Engineer: The target is a Peptidase A2 domain-containing protein from Paenibacillus: MKIAYDGQLLTTDISVCYQGRTLQIKDIIIDTGSSRTVFSPDVLEEIGVTYENGDPVYEAYGVGGTVPFYTKVMDQIEIDALRIENVEIDVGILPKSHKGLLGLDILKTYGFTVDMEKLELRRPSATTSPT

The starting antibody Fv, numbered sequentially along each chain, is: VH: QVQLQQSGPRLVRPSQTLSLTCAISGDSVSNVLYSWSWIRQSPSRGLEWLGRTEVGSMRRNDYAVSVKSRITVNPDTSRNQFTLQLNSVTPEDTALYYCARGTIGPVLGGWLFDYWGQGTLVTVSS VL: QSALTQPASVSGSPGQSITISCTGTSSIVGKLNYVSWYQQHPDKAPKVLLYENKKRPSGVSSRFSGSKSGNTASLTISGLQAEDQADYHCSSRYQPYHSVFGGGTKLTVL

Co-folded model of the target and the binder:
């Protein structure tokens, strides 16, 4: 799939589904420096994702100290033709109001390759299984 | 060859802070592919994972519920090491303490602790 | 009282096969949760035997094999040898980011 490069960041669009509601989120950062895929809470609120008692809570370090993140299971995430069901993601406020990070938890698990020459995010020809 | 070398005191009085250091050679504490954990062992509890730090675009720490209010794990990229601080210790914190390198969280759907320090027996008594 | 249950001890004679179980809830040893196994000789740090339920790191004998079915992971040691006398620990994740160990199993080679 085609990706965008703004001179500093690589981005892609990701569709998420939660409890029957679907949202396409634009300008998700492709971040090989992140172990986790993360979405901003204000973006996911559009499809009813909010913190609920019992959700796992974790801390990340940001400006002014630690910031809480929580974990949700999305019913589905779609990245180009790849559909991943029942996928864990983190929710938390990101620097510079970024909408999300696509991390190594997905990129490595599904064998994605970032082609800087063609500005493409590609996988092996496998259809739906982790590699 | 990755090696983890532990240092720190072996005797700590109750109510004080237990502090241990794990020095890393053959890898970097900021390597995004790995996490850095403290694990302790006692006859009554066996192996008990205490906490983990991951250094990447956003630094993350995860702590066991049993110690979450008292524990801090800090990476030190300039010295290529990471530390354990456990506050307000009691005799129940007496254990053999290990540092360990692990795989990053759910990338593999689980954790593998592939390199371990030599262990530090810490006694908490007055 | 670990969230992963292992038998406290097992024994076997040289040349036999033995199996050590590791059982948890579906949220611990369930779908997408990988189990790792560690061997620990007296006065030594644990050493990884298996990861991702059944994969062996380089240098680990093929006598060690693993499987996972439902909420139970298993370590099988075939062709039991005196050097296999040790403690064996399973590990998995608990909640998305917490690690947990089983209570450990002492293997005695008779």
């Amino acid at each position: 799939m085609k990706i965008a490069y703004d001179g500093q960041l690589l981005t892609t669009d990701i569709s998420v589904c939660y409890q029957g509601r679907t949202l396409q989120i634009k300008d998700i950062i492709i971040d090989t420096g992140s172990s986790r895929t993360v979405f901003s809470p204000d973006v996911l609120e559009e499809i009813g994702v909010t913190y609920e008692n019992g959700d796992p809570v974790y801390e990340a370090y940001g400006v002014g100290g630690t910031v809480p993140f929580y974990t949700k299971v999305m019913d589905q995430i779609e990245i180009d033709a790849l559909r991943i069901e029942n996928v864990e993601i983190d929710v938390g406020i990101l620097p510079k109001s970024h909408k999300g990070l696509l991390g190594l938890d997905i990129l490595k698990t599904y064998g994605f390759t970032v082609d800087m020459e063609k500005l493409e995010l590609r996988r092996p020809s496998a259809t739906t299984s982790p590699t | 060859q990755v090696q983890l070398q532990q240092s720190g005191p072996r005797l700590v009085r109750p109510s004080q802070t237990l502090s241990l250091t794990c020095a890393i050679s053959g890898d970097s504490v900021s390597n995004v592919l790995y996490s850095w954990s403290w694990i302790r062992q006692s006859p009554s509890r066996g192996l008990e994972w205490l906490g983990r730090t991951e250094v990447g675009s956003m630094r993350r720490n995860d702590y066991a519920v049993s110690v979450k209010s008292r524990i801090t794990v800090n990476p030190d990229t300039s010295r290529n090491q990471f530390t354990l601080q456990l506050n307000s210790v009691t005799p129940e914190d007496t254990a053999l303490y290990y540092c360990a390198r692990g795989t990053i969280g759910p990338v593999l759907g689980g954790w593998l602790f592939d390199y371990w320090g030599q262990g530090t027996l810490v006694t908490v008594s007055s | 009282q670990s969230a992963l249950t292992q038998p406290a001890s097992v024994s076997g004679s040289p040349g036999q096969s033995i199996t050590i179980s590791c059982t948890g809830t579906s949220s611990i040893v369930g779908k997408l949760n990988y189990v790792s196994w560690y061997q620990q000789h007296p006065d030594k740090a644990p050493k990884v035997l298996l990861y991702e339920n059944k994969k062996r790191p380089s240098g680990v004998s093929s006598r060690f094999s693993g499987s996972k079915s439902g909420n139970t992971a298993s370590l099988t040691i075939s062709g039991l040898q005196a050097e296999d006398q040790a403690d064996y620990h399973c590990s998995s994740r608990y909640q998305p980011y917490h690690s947990v160990f089983g209570g450990g199993t002492k293997l005695t080679v008779l």

Analyst: All structures and binding effects here are computed rather than measured, and may be mistaken.

Engineer: Light-chain Tyr97 packs against target Arg36, Tyr58 and Asp90, hydrogen-bonding to Arg36 and Asp90. If we introduce Y97W, should we expect improvement?

Analyst: No, expect a decline. The variant has no reliably modelled pose, so contacts cannot explain why. The starting design remains the baseline.

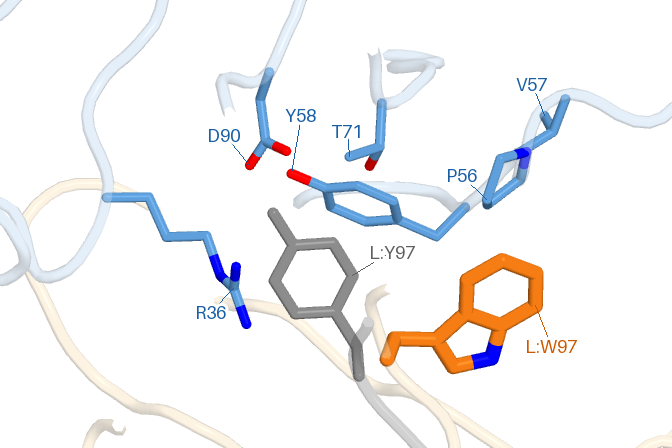
Light-chain Y97W, with the old side chain gray, the new one orange, and target residues including Arg36, Tyr58 and Asp90 blue. Throughout, dashed lines are the polar contacts of just the one model drawn; only those that persist from model to model count as bonds in the text.

Engineer: Heavy-chain Arg60, in CDR-H2, rests against target Tyr58 and near Arg36. Would ordering R60Y give me a better binder?

Analyst: Yes, a better one is predicted, and it becomes the baseline. Tyr60 packs against target Arg36, Ala60 and Phe69, while heavy-chain Glu54 and Asp62 gain salt bridges to Arg36. Replacing a repelling positive charge with an aromatic ring probably helps.

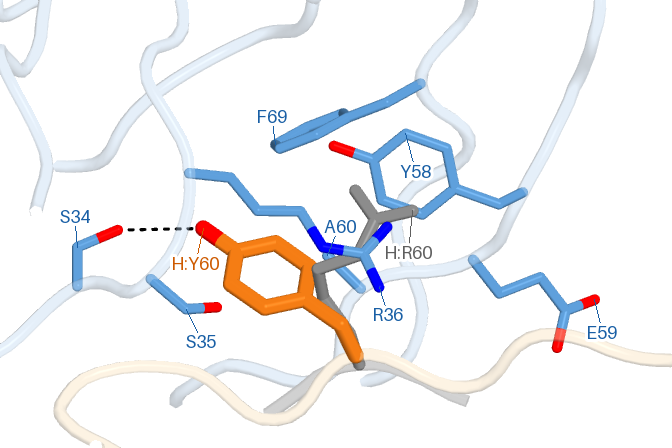
Heavy-chain R60Y beside target Arg36, Tyr58, Ala60 and Phe69.

Engineer: Heavy-chain Gly56 just grazes target Gly33. Is G56H neutral for binding?

Analyst: No, it is predicted to be strongly detrimental. Histidine contacts target Ser35, and heavy-chain Val32 loses contact with target Ser34. This spot may need glycine's small size or backbone flexibility.

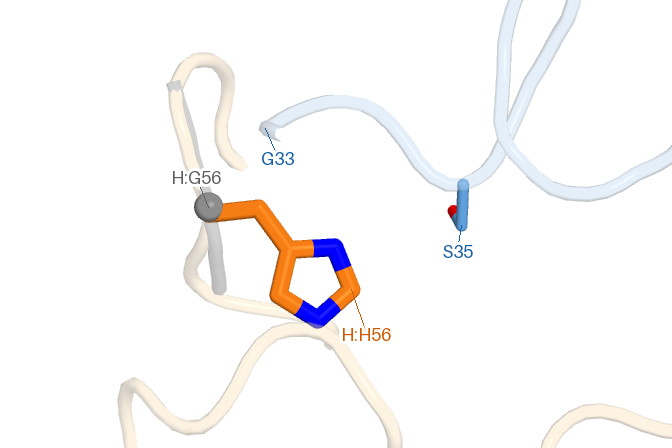
Heavy-chain G56H beside target Gly33 and Ser35.

Engineer: Heavy-chain Leu108, in CDR-H3, lies against target Thr109 and Pro130. After L108R, does the binder attach better?

Analyst: Yes, it is expected to, and L108R joins the baseline. Arginine forms salt bridges with target Asp90 and Asp105, hydrogen-bonds to the Thr37 backbone, and packs along Glu88, Ile89 and Asp90. The gain could reflect charge pairing, the removal of leucine, or both.

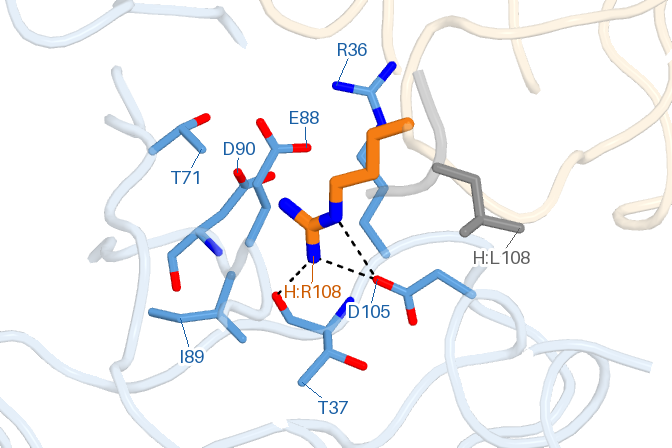
Heavy-chain L108R near target Thr37, Asp90 and Asp105, with the old binder overlaid on the new pose.

Engineer: Heavy-chain Tyr60 touches target Arg36, Ala60 and Phe69. Should we expect Y60E to improve the binder?

Analyst: No, expect a steep decline. No dependable pose emerges, though losing the ring's packing plausibly costs more than any attraction to target Arg36 repays.

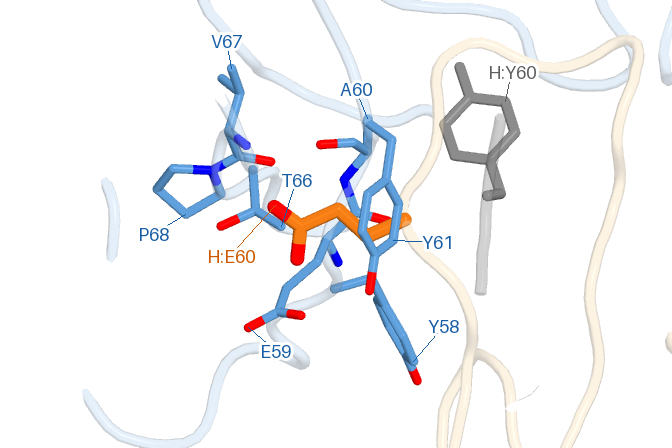
Heavy-chain Y60E overlaid on the earlier design's pose, near target Tyr58, Glu59 and Ala60.

Engineer: Heavy-chain Arg108 pairs with target Asp90 and Asp105. Would ordering R108S give me a better binder?

Analyst: No, a roughly equivalent one is predicted, so arginine stays. Serine only brushes target Asn86 and Glu88. However, heavy-chain Val107 gains packing against target Val87 and Ile106, and light-chain Pro96 against target Glu88, which may compensate.

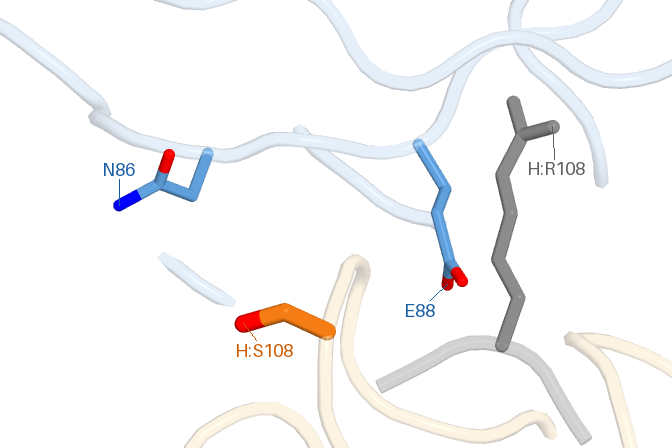
Heavy-chain R108S near target Asn86 and Glu88, with the old binder overlaid on the new pose.

Engineer: Back at heavy-chain Gly56, with its faint contact to target Gly33, is G56Y neutral?

Analyst: No, it is computed to be severely detrimental. There is no trustworthy pose to inspect, but the result fits the idea from histidine that this position cannot accommodate a bulky ring.

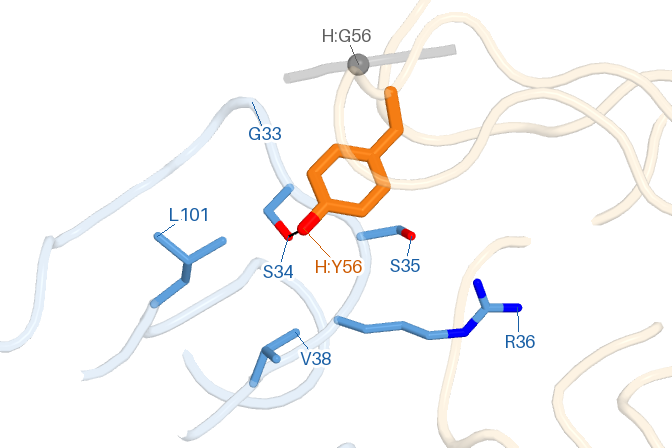
Heavy-chain G56Y beside target Gly33, Ser34, Ser35 and Arg36.

Engineer: Does the binder attach better after heavy-chain R108N, which replaces the arginine bridging target Asp90 and Asp105?

Analyst: No, predicted binding is about as before, and the baseline stands. Asparagine skims target Glu85 and Asn86, while heavy-chain Val107 and light-chain Pro96 gain the same packing as with serine. In this baseline, the salt bridges appear replaceable.

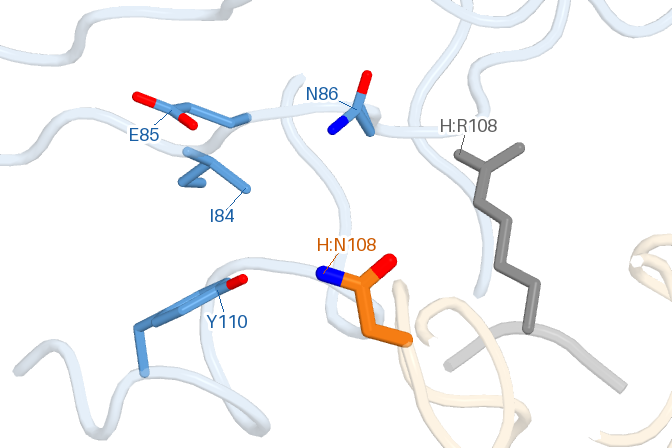
Heavy-chain R108N near target Glu85 and Asn86, with the old binder overlaid on the new pose.

Engineer: Heavy-chain Y60R restores the original residue where tyrosine meets target Arg36, Ala60 and Phe69. Should we expect improvement?

Analyst: No, expect a large decline. Arginine hydrogen-bonds to target Tyr58 and forms a salt bridge with Asp90, but again puts positive charge beside Arg36. Repulsion and lost aromatic packing likely outweigh those bonds.

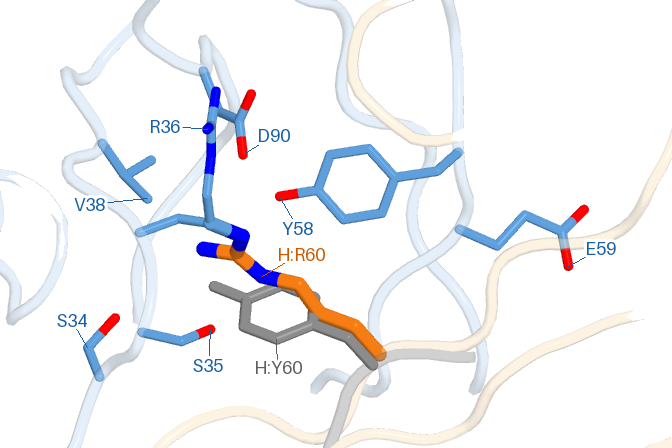
Heavy-chain Y60R beside target Arg36, Tyr58 and Asp90.

Engineer: Heavy-chain Val107 makes only glancing contact with target Glu88. Would V107I give me a better binder?

Analyst: No, the prediction is an equivalent binder, so valine stays. The longer side chain reaches target Tyr110, apparently with little net benefit.

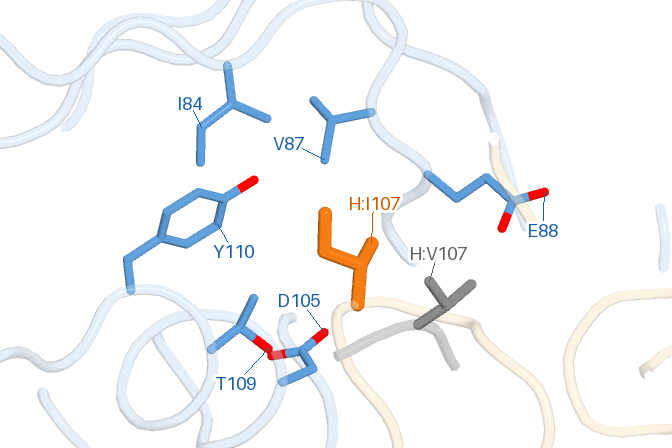
Heavy-chain V107I near target Glu88 and Tyr110, with the old binder overlaid on the new pose.

Engineer: Light-chain Tyr97 still touches target Arg36, Tyr58 and Asp90, now hydrogen-bonding only to Asp90. Is Y97W neutral on this baseline?

Analyst: No, it is predicted to be beneficial and is carried forward. Tryptophan keeps the packing against target Arg36 and Tyr58 and the hydrogen bond to Asp90. Heavy-chain Tyr60 gains a hydrogen bond to target Ser34, and heavy-chain Arg108 a salt bridge to target Glu88. Since Y97W fares worse in the starting design, heavy-chain R60Y+L108R presumably creates a setting that suits the larger ring, though their roles cannot be separated.

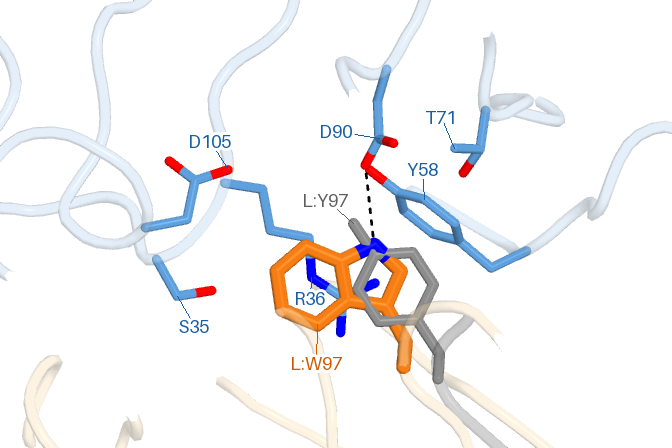
Light-chain Y97W beside target Arg36, Tyr58 and Asp90.

Engineer: Light-chain Trp97 lies against target Arg36 and Tyr58 and bonds to Asp90. After W97E, does the binder attach better?

Analyst: No, it is expected to attach far less well. Glutamate forms a salt bridge with target Arg36 but loses the hydrogen bond to Asp90. A ring that donates a hydrogen bond probably suits this site better than a negative charge near that aspartate.

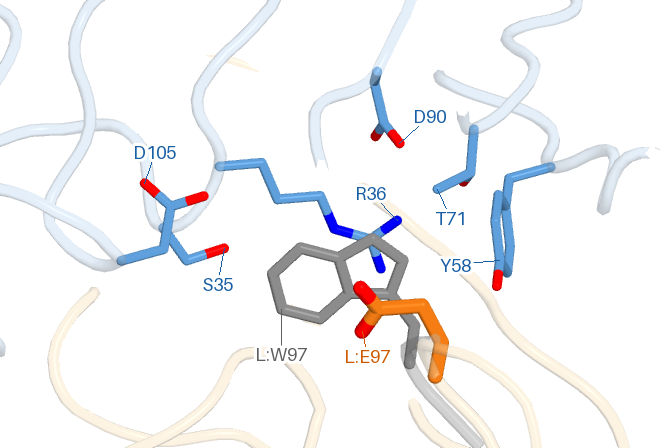
Light-chain W97E beside target Arg36, Tyr58 and Asp90.

Engineer: Heavy-chain Arg108 now pairs with target Glu88, Asp90 and Asp105. If we introduce R108N here, should we expect improvement?

Analyst: No, expect a sharp decline. Asparagine hydrogen-bonds to the backbone of target Asn86 and Glu88, but the salt bridges vanish. With light-chain Trp97 present, the interface seems to depend on arginine, and new contacts from heavy-chain Val107 no longer make up the difference.

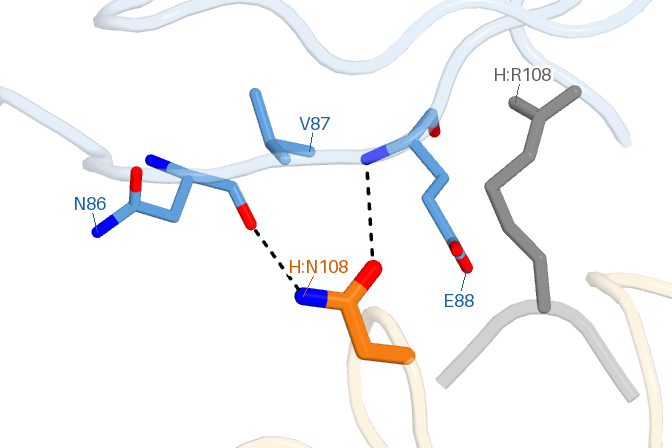
Heavy-chain R108N near target Asn86, Val87 and Glu88, with the old binder overlaid on the new pose.

Engineer: Heavy-chain Arg59 packs against target Tyr61, and their backbones hydrogen-bond. Would ordering R59F give me a better binder?

Analyst: No, a worse one is predicted. Phenylalanine keeps both interactions, so the contacts do not explain the decline.

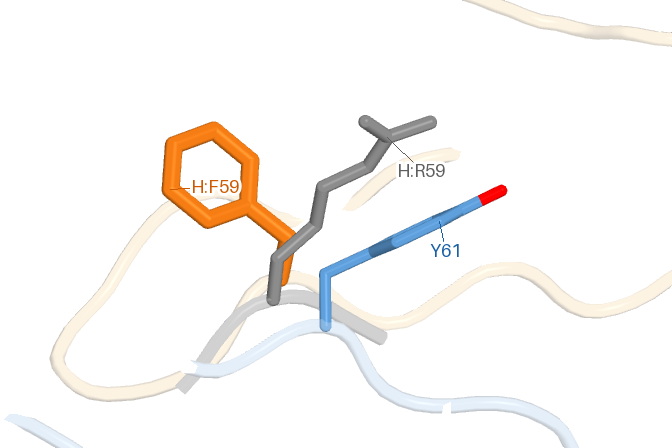
Heavy-chain R59F beside target Tyr61.

Engineer: Is heavy-chain R59W neutral, at that same contact with target Tyr61?

Analyst: No, it is modelled as detrimental. The local contacts persist, but heavy-chain Tyr60 loses its bond to target Ser34, and light-chain Tyr34 its packing against target Thr131. Both aromatic substitutions fall short, so arginine's charge or flexibility may matter.

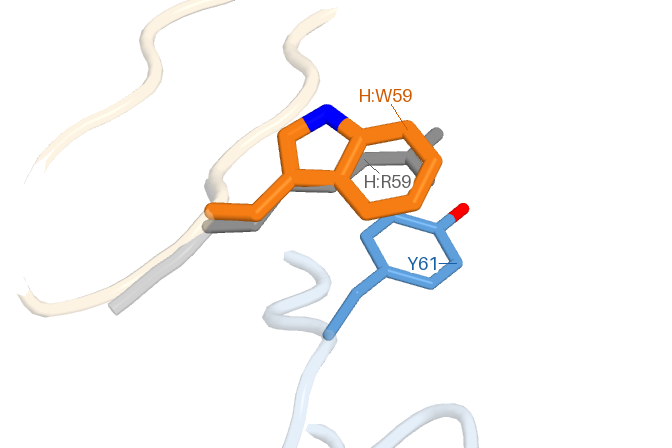
Heavy-chain R59W beside target Tyr61.

Engineer: Which design comes out best overall?

Analyst: The one with heavy-chain R60Y+L108R and light-chain Y97W. It has a confidently modelled interface and is predicted to bind far better than the start: VH: QVQLQQSGPRLVRPSQTLSLTCAISGDSVSNVLYSWSWIRQSPSRGLEWLGRTEVGSMRYNDYAVSVKSRITVNPDTSRNQFTLQLNSVTPEDTALYYCARGTIGPVRGGWLFDYWGQGTLVTVSS VL: QSALTQPASVSGSPGQSITISCTGTSSIVGKLNYVSWYQQHPDKAPKVLLYENKKRPSGVSSRFSGSKSGNTASLTISGLQAEDQADYHCSSRYQPWHSVFGGGTKLTVL

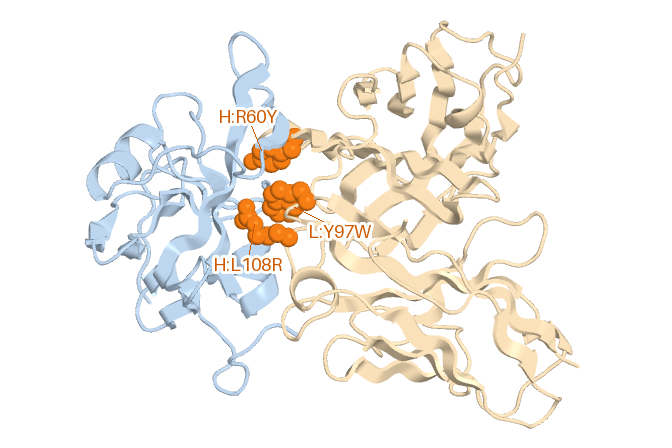
The final complex, with the target pale blue, the binder pale orange, and side chains that differ from the start as orange spheres.

Engineer: What does this target want from a binder?

Analyst: The predictions favor aromatic rings that can hydrogen-bond around target Arg36 and Tyr58, namely heavy-chain Tyr60 and light-chain Trp97, with heavy-chain Glu54 and Asp62 supplying the countercharge. They favor heavy-chain Arg108 against the target's acidic Glu88, Asp90 and Asp105. These preferences are linked: tryptophan helps only in the altered heavy-chain background, and arginine beats asparagine only with tryptophan present.

They also favor keeping heavy-chain Gly56 beside target Gly33, and heavy-chain Arg59 against target Tyr61. Avoid rings at those two binder positions, arginine or glutamate at heavy-chain 60, and glutamate at light-chain 97, even where a new salt bridge looks available.